A nanobody against a GAF domain

The problem at this site was how to bind a surface crowded with charge. Aspartate and glutamate lay among basic residues and a few hydrophobic side chains, and burying a charged group costs water that the binder must replace with suitable partners. The target was a protein from the Terrabacteria group annotated as FOG: GAF domain.

Target sequence: MSMIAYIGFNFPIKRNEGDVEHEYEVDYVCPDAEHLNIVKQKHFTTPYIFEILQFANPIWELTDYNKAYSPHNYEKSKKNFLDLCHSLKELLPKGDICEIYICWDGEENEDLEVELKINLNDLQIEAIEIYEKCFIRVEN

Starting nanobody: QVQLVESGGGLVQAGGSLRLSCAASGFTLKRQIIYWYRQAPGKEREWVAAIRGNGGSTEYADSVKGRFTISRDNAKNTVYLQMNSLKPEDTAVYYCYVFRRRDYWGQGTQVTVSA

This is the structural model for those sequences.
Amino acid sequence: MSMIAYIGFNFPIKRNEGDVEHEYEVDYVCPDAEHLNIVKQKHFTTPYIFEILQFANPIWELTDYNKAYSPHNYEKSKKNFLDLCHSLKELLPKGDICEIYICWDGEENEDLEVELKINLNDLQIEAIEIYEKCFIRVEN
Amino acid sequence: QVQLVESGGGLVQAGGSLRLSCAASGFTLKRQIIYWYRQAPGKEREWVAAIRGNGGSTEYADSVKGRFTISRDNAKNTVYLQMNSLKPEDTAVYYCYVFRRRDYWGQGTQVTVSA
């Protein structure tokens, strides 16, 4: 059983091409059609939905547990999340949003438990923990 | 309907203590992150503290670290801000805040710290 990060945009995006591979980069891939429909209907207001493919130290490891018991992995996941936020700040028009939802594969229809909002122009990374059933509204 | 109600503000001398409460209704705290903000006269609203997760992880603005403690009681659906060693510069209206599909702010509670 694996975790999935979904991301939704108000516009179609150009996906990353295969020539770039780094521990700290993400790719946006098309989700399974059934899961896409569930996430779109239940959790998102944004119509262009992708999975975030993460090669190492995924953003759902940005947890209080890892901060305490695996701090080097926590710092890597923190860096990866900050890199994602930087990429989103360049990608999103001013005043636009995107939405992120984290869940276990097959649990897309579960109710979310935590909601948070991130302003890309005033990022408060130390107050953020990311795990399953977490919804994030990202504003630029 | 989500609602946040602050209480516990008042007038206190420098060096004193106050405990603020934020009673939440319309949702269950559980793992939801809850924030305290404050706004001094003539200044922008500023973040003070946050509490998240079942373990009660906390974060603080540098200006209040070591003096303020945020906590939660999920059975009472309430978040607290214990403010010790208060300074005149802590004088502000204190707000609790949560994001649940939209921003929800309490109406605030006044804290006044006299010299």

Numbering runs sequentially along each chain, without an antibody scheme. All structures and binding outcomes here are computer predictions, not measurements. Each candidate was made from the best design so far, called the parent.

In the starting model, the binder's CDR1 reached target E113 and E132, and its CDR2 faced D64 and the stretch from E126 to E129. CDR3 lay against the target strand carrying E115, L116 and K117.

1. With the parent as the baseline, L29→I in CDR1 sharply lowered predicted affinity. Leucine had made no lasting contact with the target, yet the isoleucine variant could not be placed reliably. The contacts did not explain this, though branching nearer the backbone may have disturbed the loop.

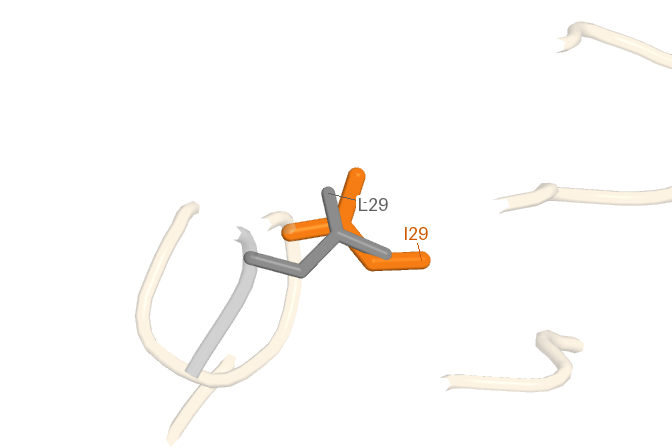
Binder L29→I, with no target residue near enough to draw; close-ups show old side chains in gray, new ones in orange and target residues in blue. These views use one predicted model apiece and draw its polar contacts as dashes; the text goes by what most predictions agree on, which may be fewer bonds.

2. Against the parent, R31→L + A50→Y + F99→Q lost heavily on predicted affinity and gave no dependable binding geometry. In CDR1, R31 had formed salt bridges with target E113 and E132, which leucine cannot do. In CDR3, F99 had covered target E115, L116, K117, F135 and R137, a patch probably ill suited to polar glutamine. Tyrosine also added bulk in CDR2, where A50 had grazed target A127. Any of these could have contributed.

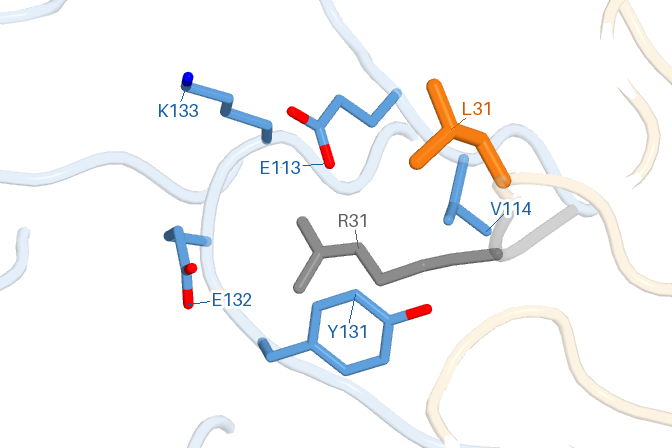
Binder R31→L, overlaid on the parent's pose, with target E113, V114, Y131, E132 and K133.

3. The predicted effect of Y97→V, at the base of CDR3, was strongly detrimental. Tyrosine had only brushed target K117, but with valine the complex became uncertain. So slight a contact hardly explained the loss, and the ring may have been supporting the loop.

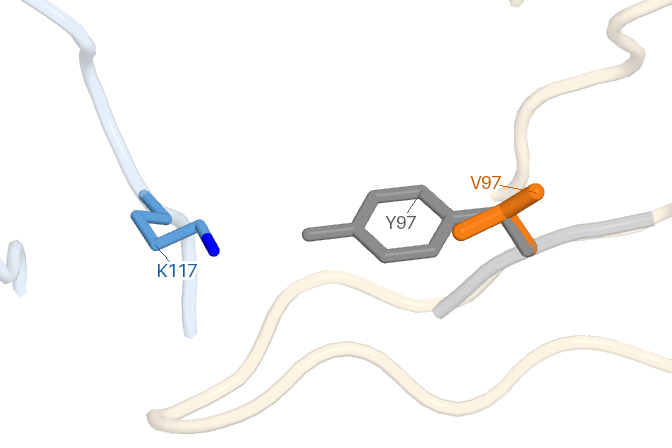
Binder Y97→V, overlaid on the parent's pose, beside target K117.

4. The I34→M + R52→S + R100→K variant outperformed the parent in predicted binding. In CDR2, R52 had formed salt bridges with target D64 and E129 and hydrogen bonds to the E126 and A127 backbone. Serine gave these up but hydrogen-bonded to D64 and stayed against A127 and E129. In CDR3, K100 kept the salt bridge to target E115 and also lay along its side chain, while position 34 in CDR1 remained outside the interface.

Elsewhere, binder I33, framework W47 and the G56 backbone gained contacts with target I128, Q124 and D64, respectively, although R31 lost its bridge to E132. A smaller residue at 52 may have let the surfaces settle closer, but no mutation was tested alone. This became the parent.

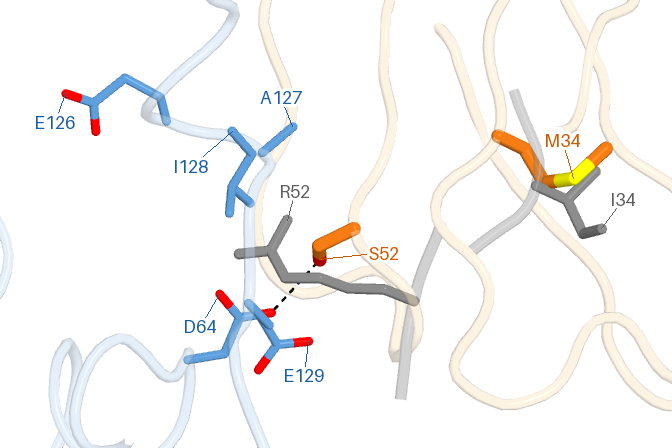
Binder R52→S and I34→M, with target D64, E126, A127, I128 and E129.

5. F99→W in CDR3 raised predicted affinity over the parent. Tryptophan touched the same target residues as phenylalanine: E115, L116, K117, F135 and R137. Its larger ring probably covered the hydrophobic residues and the aliphatic stems of the charged ones more fully. Binder R31 also regained its bridge to E132, and R101 reached F135. The mutation was carried forward.

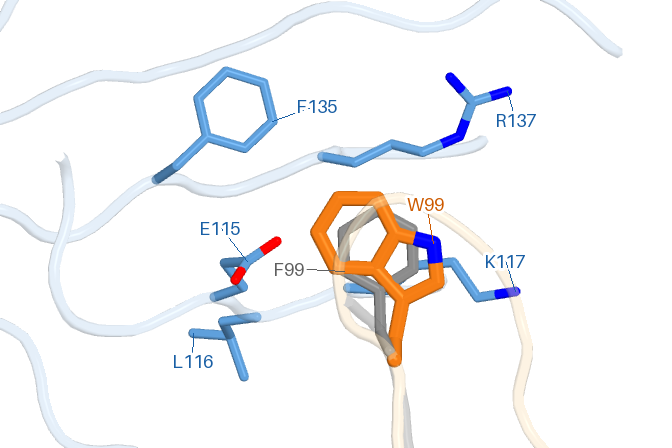
Binder F99→W among target E115, L116, K117, F135 and R137.

6. Against this parent, E59→Y in CDR2 lost badly on predicted affinity, with no trustworthy placement on the target. Glutamate had rested against target Q124 and E126 and hydrogen-bonded to the backbone of I125 and E126. A carboxylate is well suited to backbone amides, and tyrosine presumably could not reproduce that arrangement.

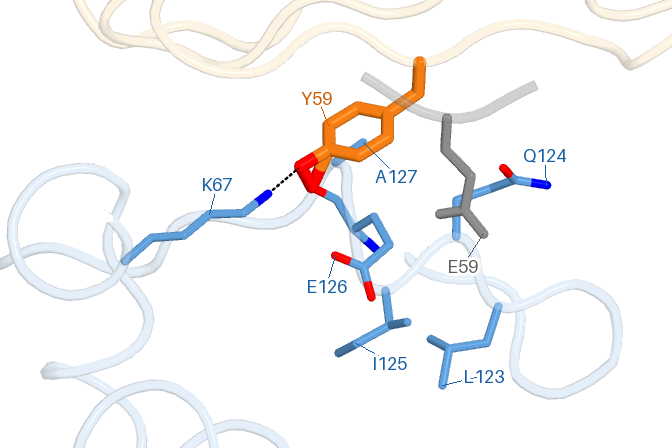
Binder E59→Y beside target K67 and the stretch from L123 to A127.

7. For S52→Y + R101→G, the expected effect on affinity was severely detrimental, and the binding mode was unresolved. Tyrosine put a large ring in CDR2 where serine had hydrogen-bonded to target D64. In CDR3, glycine removed the arginine side chain that had reached the target's H43 backbone and F135. Crowding, lost contacts and a looser loop were all plausible causes.

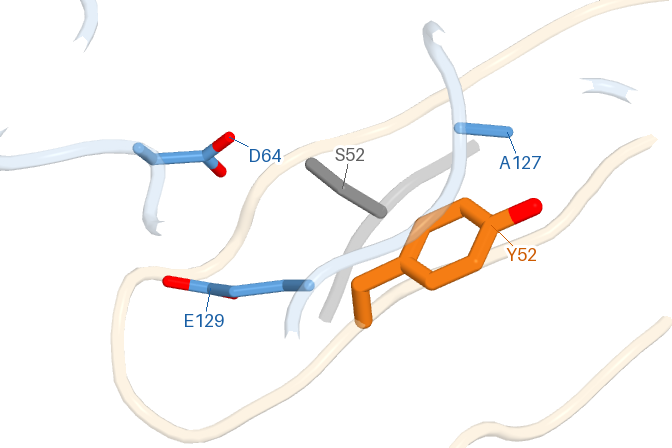
Binder S52→Y with target D64, A127 and E129.

8. Modelled binding of N54→S + T58→A, both in CDR2, surpassed that of the parent. Asparagine had simply leaned on target D64. Serine kept that contact, hydrogen-bonded to D64 and E129, and engaged E129 through its backbone too. Position 58 only skimmed target E126 before and after.

Binder S57 traded a hydrogen bond to the E126 backbone for one from its own backbone to D64, and R101 settled against L112 and E115. A short hydroxyl between carboxylates seemed the likelier source of the gain, though it was not isolated. Both mutations entered the parent.

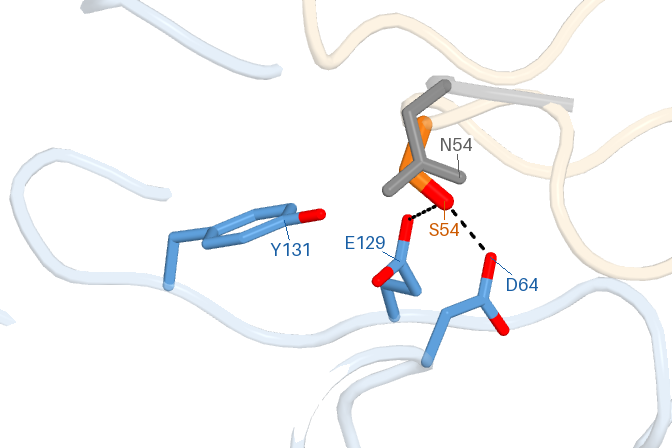
Binder N54→S with target D64, E129 and Y131.

9. Relative to the parent, R31→H + S52→F cut predicted affinity steeply and left the complex poorly defined. Histidine, shorter and mostly neutral, was unlikely to preserve the CDR1 salt bridges to target E113 and E132. Phenylalanine could not make the CDR2 serine's hydrogen bond to D64. Both aromatics at 52 had now accompanied large losses, but each came with another mutation.

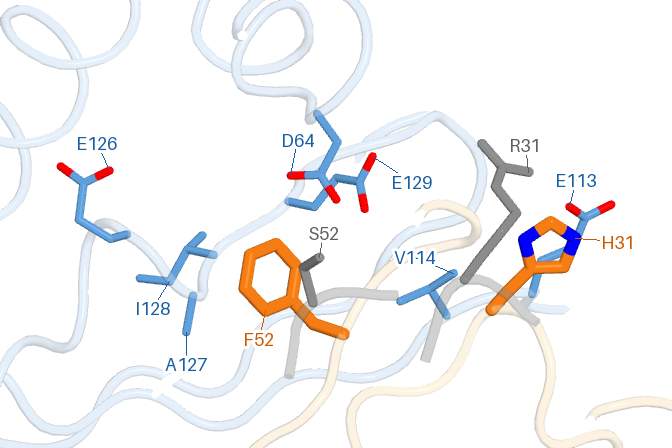
Binder S52→F and R31→H, with target D64, E113, V114 and E126 through E129.

10. Y35→T in CDR1 lost to the parent on predicted affinity. Tyrosine had lightly touched target K117 and Q124, whereas threonine made no persistent contact. The ring may have filled useful space at the edge of the interface.

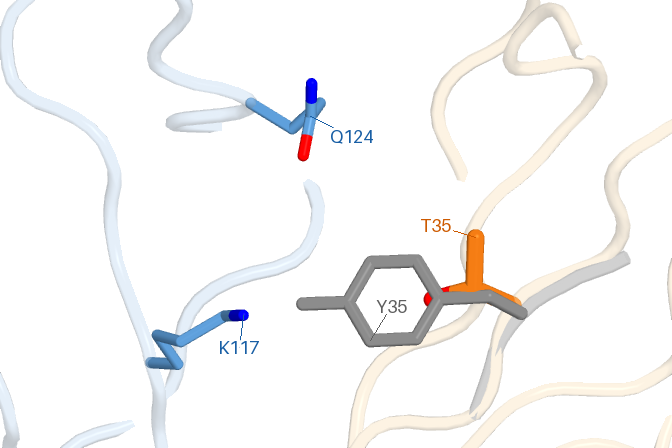
Binder Y35→T near target K117 and Q124.

11. The computed effect of G56→H + S57→R in CDR2 was detrimental. In the parent, both residues had hydrogen-bonded to target D64 through their backbones, and serine's hydroxyl had bonded to D64 and K67. Histidine still bonded to D64, while arginine formed salt bridges with D64 and E129 and reached K67, Y74 and the E126 backbone.

However, binder S52 switched its hydrogen bond from D64 to E129, S54 lost its bond to D64, and R101 left L112. The new contacts apparently did not repay the disruption of the compact network around D64.

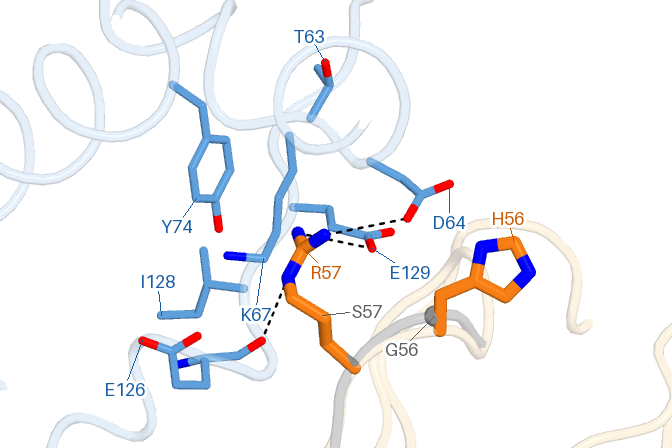
Binder S57→R and G56→H, with target residues including D64, K67, Y74, E126 and E129.

12. The R31→V variant fell short of the parent in predicted binding. At this CDR1 position, valine kept the contact with target V114 but lost Y131 and the salt bridges to E113 and E132. Some CDR2 and CDR3 contacts also slipped. This single mutation suggested that arginine's charge and reach mattered, consistent with the earlier leucine and histidine variants.

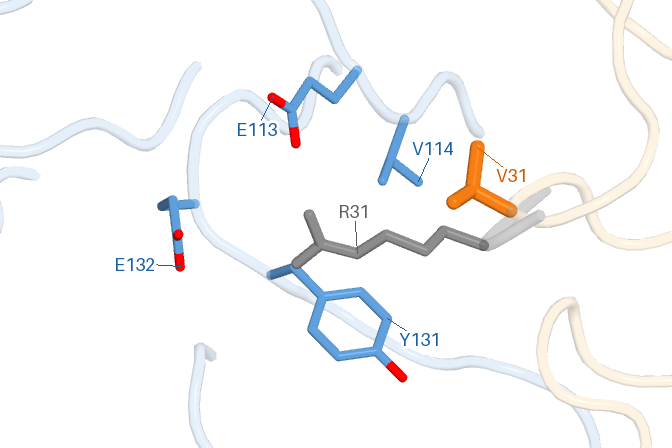
Binder R31→V with target E113, V114, Y131 and E132.

13. E59→Y, repeated in CDR2 of the newer parent, again greatly reduced predicted affinity. This time the model showed tyrosine against target E126, without the Q124 contact or the hydrogen bonds to the I125 and E126 backbone. Binder Y97 also lost a hydrogen bond it had acquired with K117, and R101 exchanged its packing against L112 and E115 for a salt bridge to E115. Glutamate's backbone bonds evidently outweighed any repulsion from nearby E126.

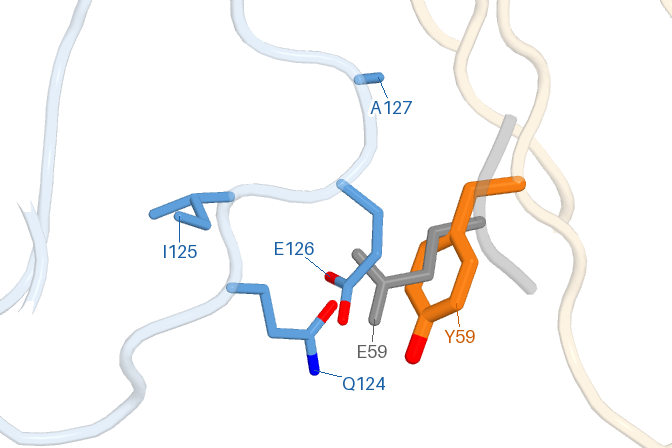
Binder E59→Y with target Q124, I125, E126 and A127.

14. Against the parent, G53→L + G55→A + Y97→F lost by a wide margin on computed affinity. In CDR2, leucine touched target E129 and Y131 but gave up glycine's backbone hydrogen bond to E129, while position 55 stayed marginal to D64. In CDR3, phenylalanine lacked the hydroxyl that had bonded to K117.

Although R101 gained a bridge to E115, CDR1 loosened: R31 lost Y131 and its bridge to E132, and Q32 lost its bond to the E115 backbone. Replacing glycines may have strained the CDR2 turn, but the effects could not be separated.

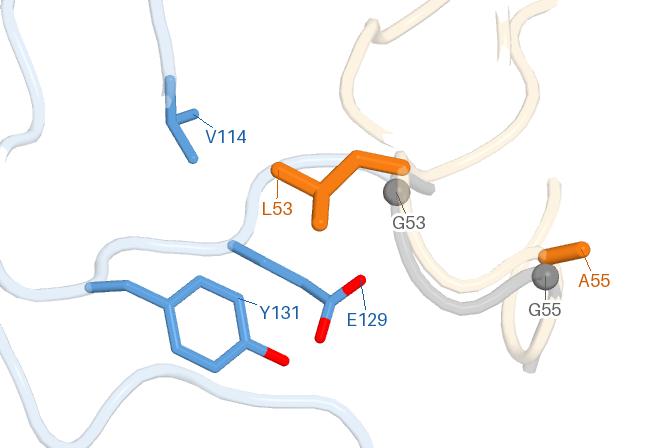
Binder G53→L and G55→A, with target V114, E129 and Y131.

15. The predicted effect of G56→E + W99→D was heavily detrimental, and no credible complex emerged. Glutamate brought negative charge to the CDR2 position whose backbone had bonded to target D64. Aspartate replaced the broad CDR3 ring with a small carboxylate near E115, L116 and F135. Repulsion and lost packing probably both contributed.

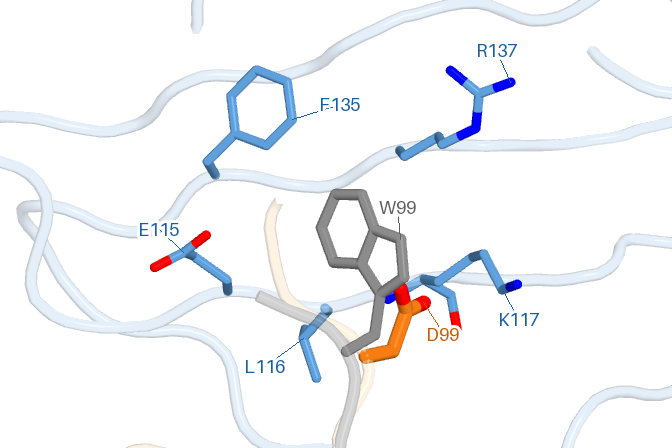
Binder W99→D, overlaid on the parent's pose, with target E115, L116, K117, F135 and R137.

The best design was candidate 8, carrying I34→M + R52→S + N54→S + T58→A + F99→W + R100→K. It was predicted to bind far better than the starting nanobody, with a confidently modelled interface.

Final nanobody: QVQLVESGGGLVQAGGSLRLSCAASGFTLKRQIMYWYRQAPGKEREWVAAISGSGGSAEYADSVKGRFTISRDNAKNTVYLQMNSLKPEDTAVYYCYVWKRRDYWGQGTQVTVSA

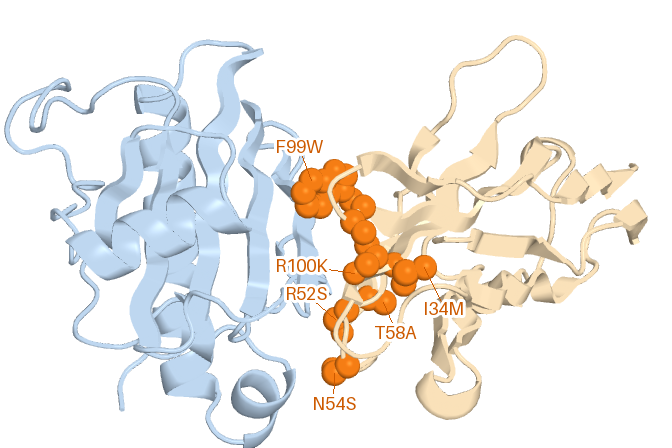
The final complex, with the target in pale blue, the binder in pale orange and side chains that differ from the start as orange spheres.

The predictions favored a large aromatic at binder position 99, with tryptophan the best tried, over the target patch around L116 and F135. They favored arginine at 31 for target E113 and E132, and glutamate at 59 for the I125 and E126 backbone. Around target D64 and E129, the preferred CDR2 was compact, with serines at 52, 54 and 57 and glycines at 53, 55 and 56, although that evidence came from combined mutations. In the best model, binder K100 and R101 engaged target E115, while Y97 and D103 held K117.

The predictions argued against bulk or added acid in the CDR2 turn, against a small or polar residue at 99, and against casually replacing L29, Y35 or Y97, which mattered more than their sparse contacts suggested.